The target is muconolactone delta-isomerase from Pseudonocardiaceae.

Target sequence: MSHHDITSRVPCRSTILGVTVNYLVKATPTGELSTLSAEERDELMAREREVATALIGSGTIAWLWRLPDSGTSVGIWNAESPEALDASLRTLPIFRYHSIEITALAAHPAFPTSLRATAGAA

Starting binder: NRVNVQYIGLGGPIIKIQLNSPEEAEARLAYAEDLLRRHAAGEETFSDEQVRALREMRRRLRAAREELRQ

All structures and outcomes described here came from computed predictions of the interface, and none from measured affinities.

The first variant combined P13N and I14T in the binder's second strand. Pro13 had rested against the target's Phe95, Arg96 and Ile100, while Ile14 had touched Ser99 and made backbone hydrogen bonds with His98 and Ile100. The pair scored above the starting design and became the parent sequence. Asn13 hydrogen-bonded to the backbone of the target's Phe95 and His98 and still touched Arg96. Thr14 kept only the backbone link to Ile100, and binder Lys16 lost a hydrogen bond to target Ser99. An amide suits exposed backbone, but this comparison could not divide the credit between the substitutions.

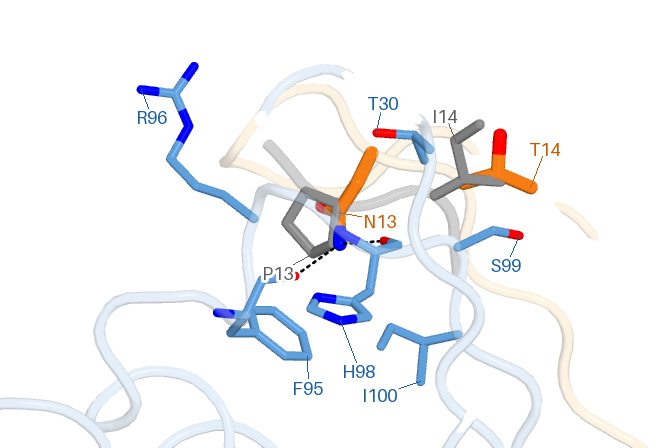
P13N and I14T near target Phe95, Arg96, His98, Ser99 and Ile100, with old side chains gray, new ones orange and target residues blue. Each close-up shows one of several predicted models, with close polar atoms joined by dashes; the text counts only contacts that most of the models share.

N13M exchanged that asparagine, with its bonds to the target backbone, for methionine. The variant scored far below the parent sequence and had no reliable predicted pose. Methionine cannot reproduce the amide's hydrogen bonds and, being longer than either asparagine or proline, may have fitted poorly here.

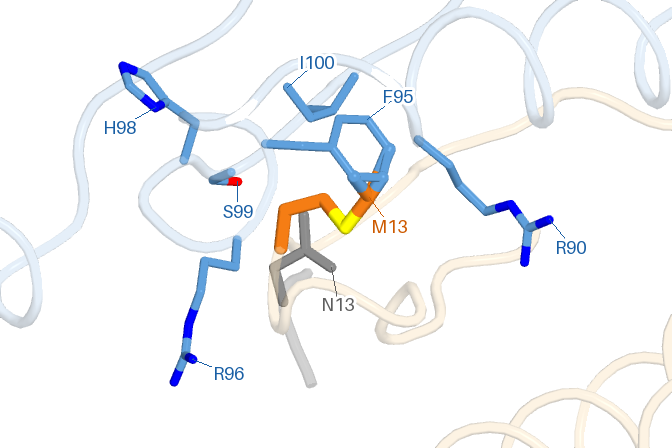
N13M beside target Phe95, Arg96 and His98.

Y31Q altered the binder's first helix, where Tyr31 lay against the target's Glu83 and Asp86 and hydrogen-bonded to the latter. It scored below the parent sequence and was dropped. Gln31 kept a bond to Asp86, and binder Arg28 gained a salt bridge to the same residue, but the packing of the ring was gone. Polar contacts apparently could not replace it.

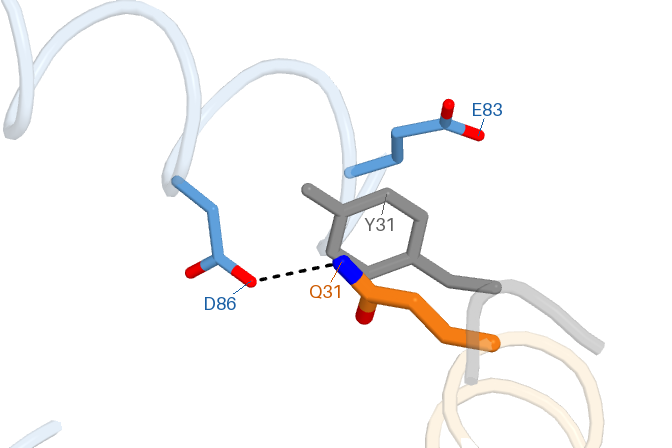
Y31Q with target Glu83 and Asp86.

In the second strand, K16L replaced a lysine that lay along target Glu101 and paired through its backbone with Ile100 and Ile102. The score fell far below that of the parent sequence, and the binder could not be placed with confidence. Leucine can make the same backbone bonds, so the loss probably lay in the side chain, perhaps in the positive charge beside the glutamate.

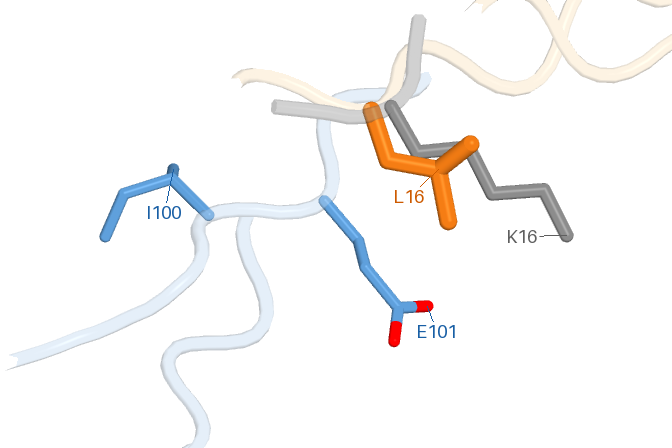
K16L near target Ile100 and Glu101.

The neighboring Ile17, which only grazed target Ile102, was changed by I17L. This variant scored above the parent sequence and took its place. Leu17 made fuller contact with Ile102. The two side chains have the same composition, but leucine branches farther from the backbone, which probably brought its methyl groups within better reach of this hydrophobic partner.

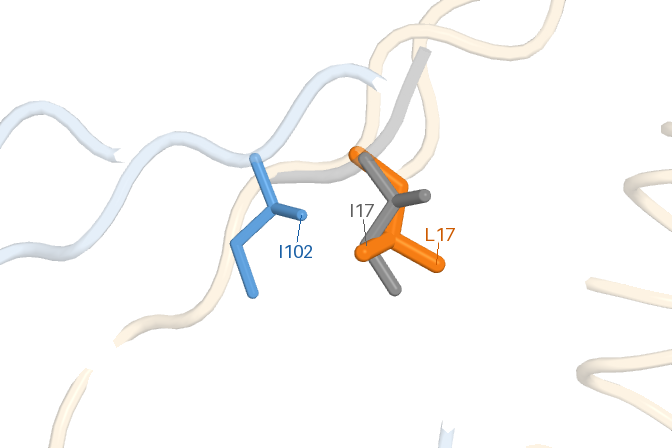
I17L next to target Ile102.

E24L and R28L were introduced together in the first helix. Glu24 had been in marginal contact with target Ala104, and Arg28 had leaned on Pro82. The variant scored far below the parent sequence, with no dependable binding arrangement. Two charged residues had become hydrophobic at once, and the damage could not be assigned to either.

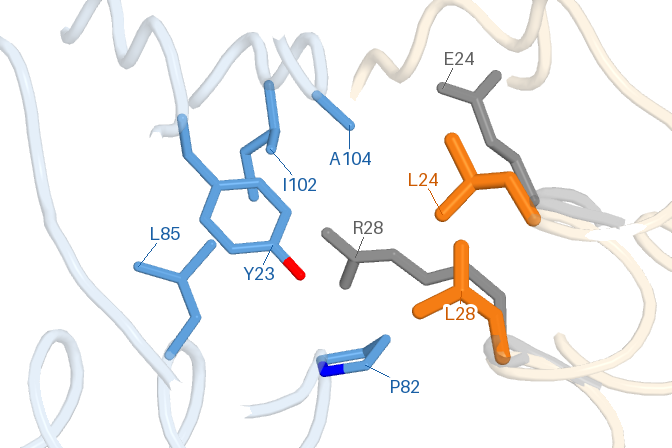
E24L and R28L, overlaid on the earlier pose, near target Pro82, Leu85, Ile102 and Ala104.

Another variant paired Q18K with E24M, again removing the glutamate near target Ala104. Gln18, in the binder's strand, had touched target Thr103 and formed a backbone hydrogen bond with Ile102. This combination also scored far below the parent sequence and gave no trustworthy pose. The loss of Glu24 was common to both double substitutions, which cast suspicion on it, although its slight contact offered no explanation and it was never changed alone.

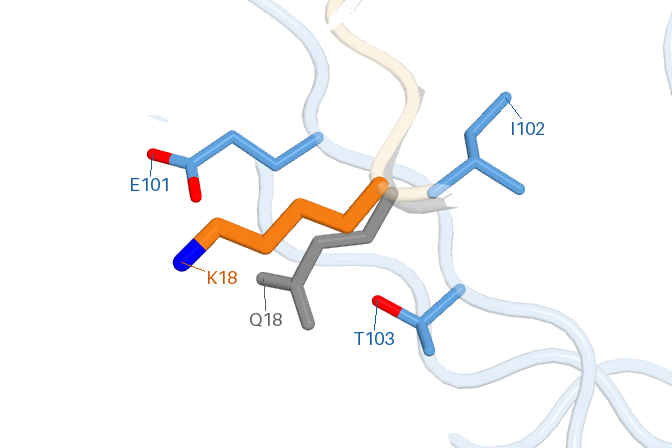
Q18K, overlaid on the earlier pose, with target Glu101, Ile102 and Thr103.

Y31E returned to the helix tyrosine, which by now covered the target's Pro82 as well as Glu83 and Asp86, and still hydrogen-bonded to Asp86. The result was a score far below the parent sequence and an uncertain placement. Glutamate removed the ring and brought a negative charge toward an acidic patch, so repulsion probably compounded the loss of packing.

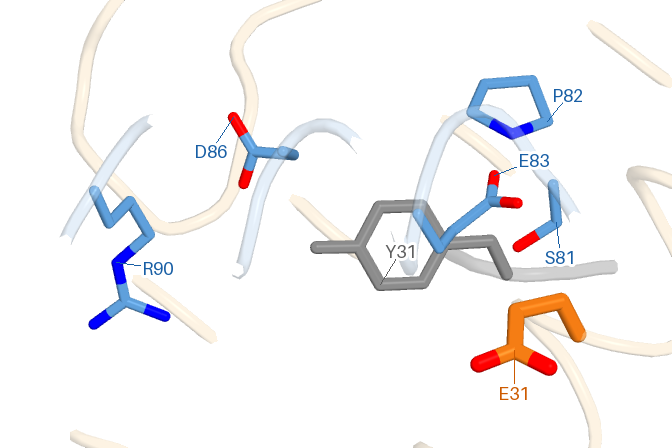
Y31E near target Pro82, Glu83 and Asp86.

Y31F kept the ring of the same tyrosine and removed only the hydroxyl, its hydrogen-bond donor to target Asp86. The variant scored far below the parent sequence, and no convincing complex emerged. Taken with the glutamine result, this suggested that the site needed both an aromatic surface and a donor for the carboxylate.

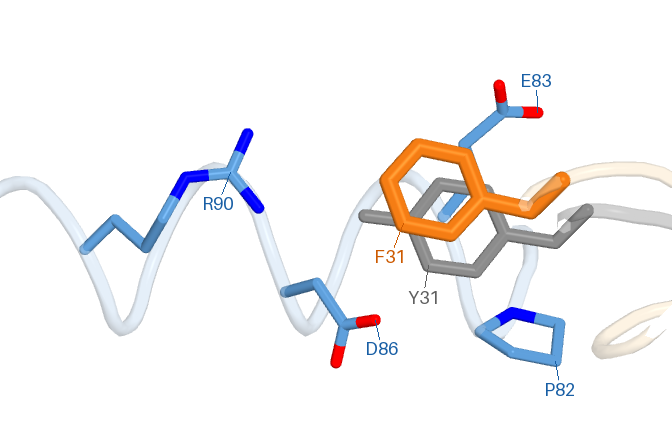
Y31F beside target Pro82, Glu83 and Asp86.

K16Y and A27D together changed the strand lysine beside target Glu101 and a helix alanine that touched target Pro82. They scored far below the parent sequence, leaving the pose unresolved. Losing the lysine could have been enough, as K16L had shown, but an aspartate facing the nonpolar proline ring might also have contributed.

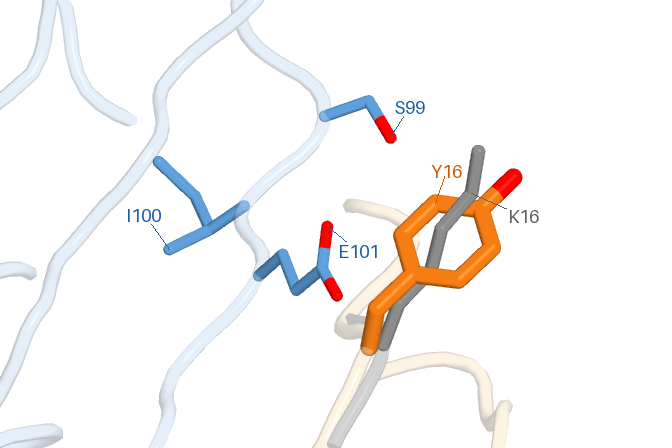
K16Y near target Ser99, Ile100 and Glu101.

T14I restored the original residue at a strand position where threonine made only a backbone hydrogen bond, to target Ile100. The reversion scored far below the parent sequence and lacked a credible pose. Thr14 therefore mattered in its own right, at least alongside binder Asn13 and Leu17. The contacts did not reveal why, especially as isoleucine had been accommodated in the starting design.

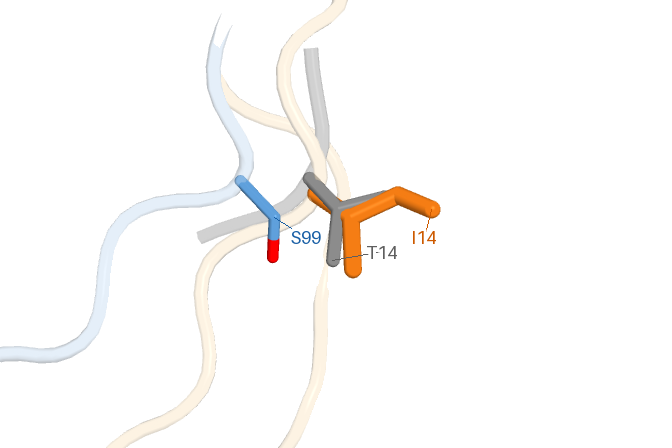
T14I, overlaid on the earlier pose, beside target Ser99.

R28W placed tryptophan at the helix position where arginine had touched only target Pro82. Scoring far above the parent sequence, this variant was carried forward. Trp28 kept the contact with Pro82 and extended to the target's Leu85 and Ile102, while binder Ile15 gained contact with target Phe95. The broad indole probably filled a hydrophobic patch between the target's helix and strand that arginine had left largely uncovered. The earlier leucine here had come with E24L, so it did not establish whether a smaller hydrophobic residue could serve.

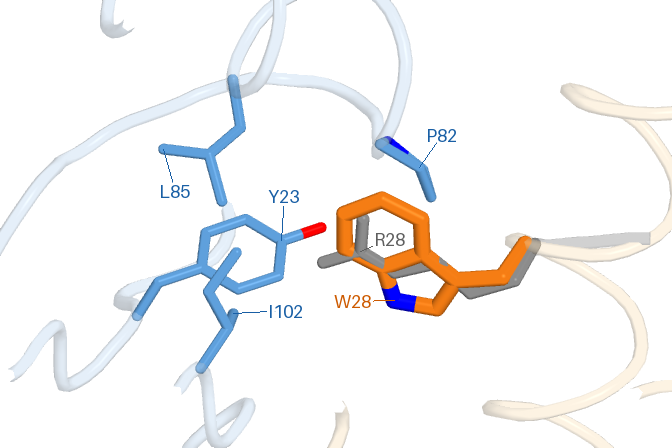
R28W among target Tyr23, Pro82, Leu85 and Ile102.

Q18N shortened a strand glutamine that, in the new parent sequence, hydrogen-bonded to target Glu101 and Thr103, lay against Thr103 and paired with the backbone of Ile102. The variant scored about level with the parent sequence, which was retained. Asn18 preserved all these interactions and also packed against Glu101, so the shorter amide seemed to do much the same job.

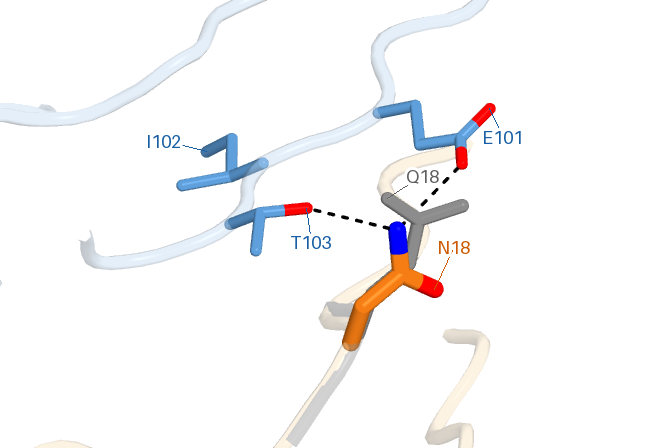
Q18N with target Glu101, Ile102 and Thr103.

Q18T replaced the same glutamine, and its amide bonds to target Glu101 and Thr103, with a small branched residue. The score was essentially unchanged, and glutamine stayed. Thr18 lost the side-chain hydrogen bonds but kept the backbone pairing with Ile102 and the contact with Thr103. Those bonds apparently added little, as is common where water can supply alternative partners.

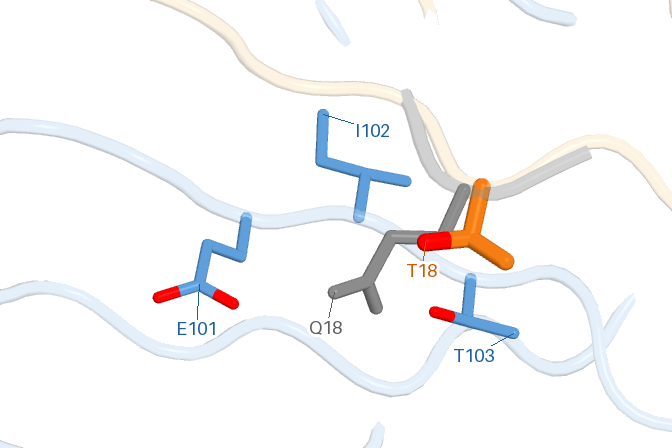
Q18T beside target Glu101, Ile102 and Thr103.

Y31Q was tried again, now with Leu17 and Trp28 in the binder and Tyr31 still lying over the target's Pro82, Glu83 and Asp86. This time it scored far below the parent sequence. Gln31 touched Glu83 and Asp86 and hydrogen-bonded to Asp86, but did not reach Pro82. Binder Ile15 also lost its contact with target Phe95, and binder Gln18 its bond to Glu101. These distant changes suggested that the tyrosine helped seat the whole binder.

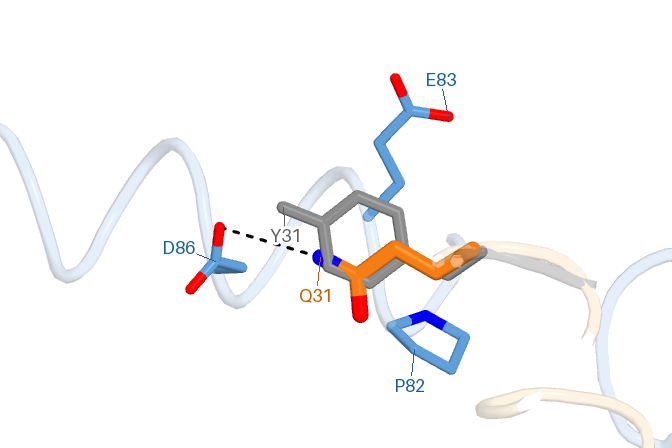
Y31Q near target Pro82, Glu83 and Asp86, with the old binder overlaid on the new pose.

Q18H put an imidazole in place of the amide that bonded to target Glu101 and Thr103. It scored neither clearly above nor clearly below the parent sequence and was not adopted. His18 gave up the bond to Thr103 while still touching it, and kept the bond to Glu101 and the backbone link to Ile102. The position again appeared tolerant of different polar shapes.

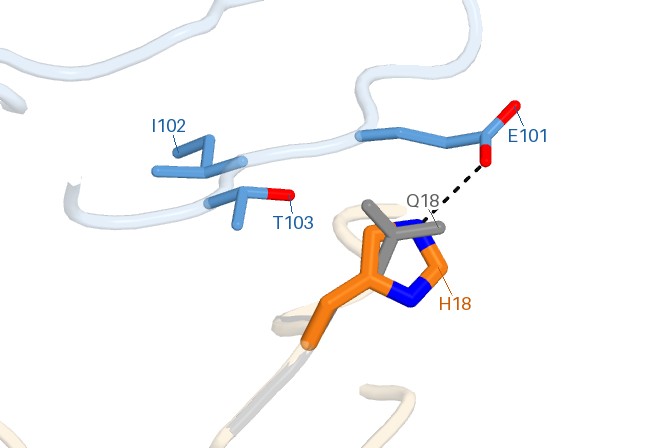
Q18H with target Glu101, Ile102 and Thr103.

A27R lengthened the helix alanine that met target Pro82. The variant scored on a par with the parent sequence, which remained in place. Arg27 touched the same proline and found no new partner, suggesting that its extra length extended into solvent.

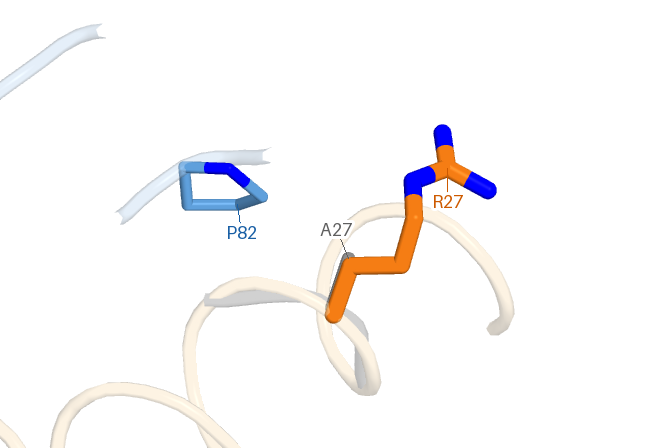
A27R next to target Pro82.

A27S added a hydroxyl to that same alanine beside target Pro82. Again the score hardly moved, and alanine was kept. Ser27 maintained the contact, which probably depended only on the first side-chain carbon that alanine, serine and arginine share.

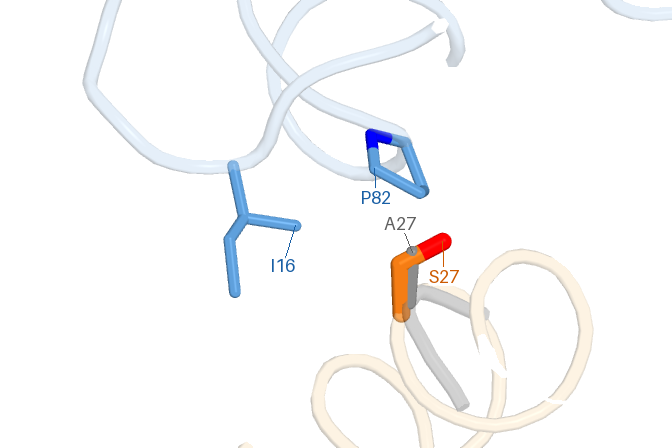
A27S near target Ile16 and Pro82.

The best design overall carried P13N, I14T, I17L and R28W. It scored far above the starting design, and its interface was predicted with confidence.

Final binder: NRVNVQYIGLGGNTIKLQLNSPEEAEAWLAYAEDLLRRHAAGEETFSDEQVRALREMRRRLRAAREELRQ

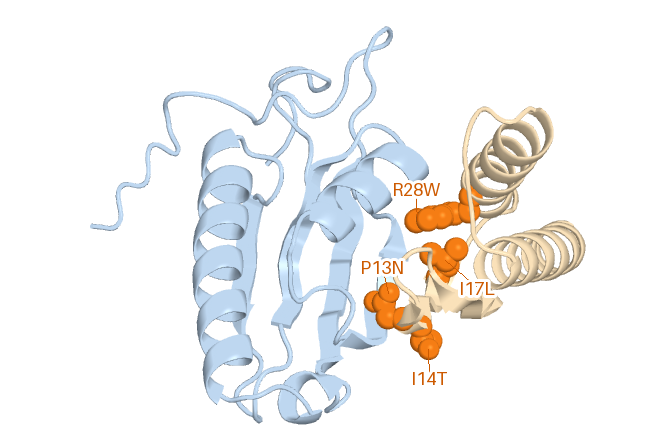
The whole final complex, with the target pale blue, the binder pale orange and side chains that differ from the start as orange spheres.

Against this target, the predictions favored a binder that paired a strand with the backbone of Ile100 and Ile102 and laid a helix over Pro82 to Asp86. The hydrophobic patch formed by the target's Pro82, Leu85 and Ile102 was best served by a large aromatic at binder position 28, with leucine at 17 also meeting Ile102. Binder position 31 called for tyrosine, supplying both a ring and a donor to target Asp86. Along the binder's strand, the preferred residues were asparagine at 13 for the target's loop backbone, threonine at 14, and lysine at 16 beside target Glu101.

Binder position 18 accepted several uncharged polar residues, and position 27 accepted serine or arginine, without gain. Other contacts went untested: binder Leu10 with target Arg90, Ile15 with target Phe95 and Ile100, and, at target Glu83, a salt bridge from binder Arg38 and a possibly repulsive approach by binder Asp34. The predictions argued against methionine at 13, isoleucine at 14, leucine at 16, and the loss of either ring or hydroxyl at 31, including replacement by an acid. With less certainty, they also favored leaving the binder's Glu24 in place.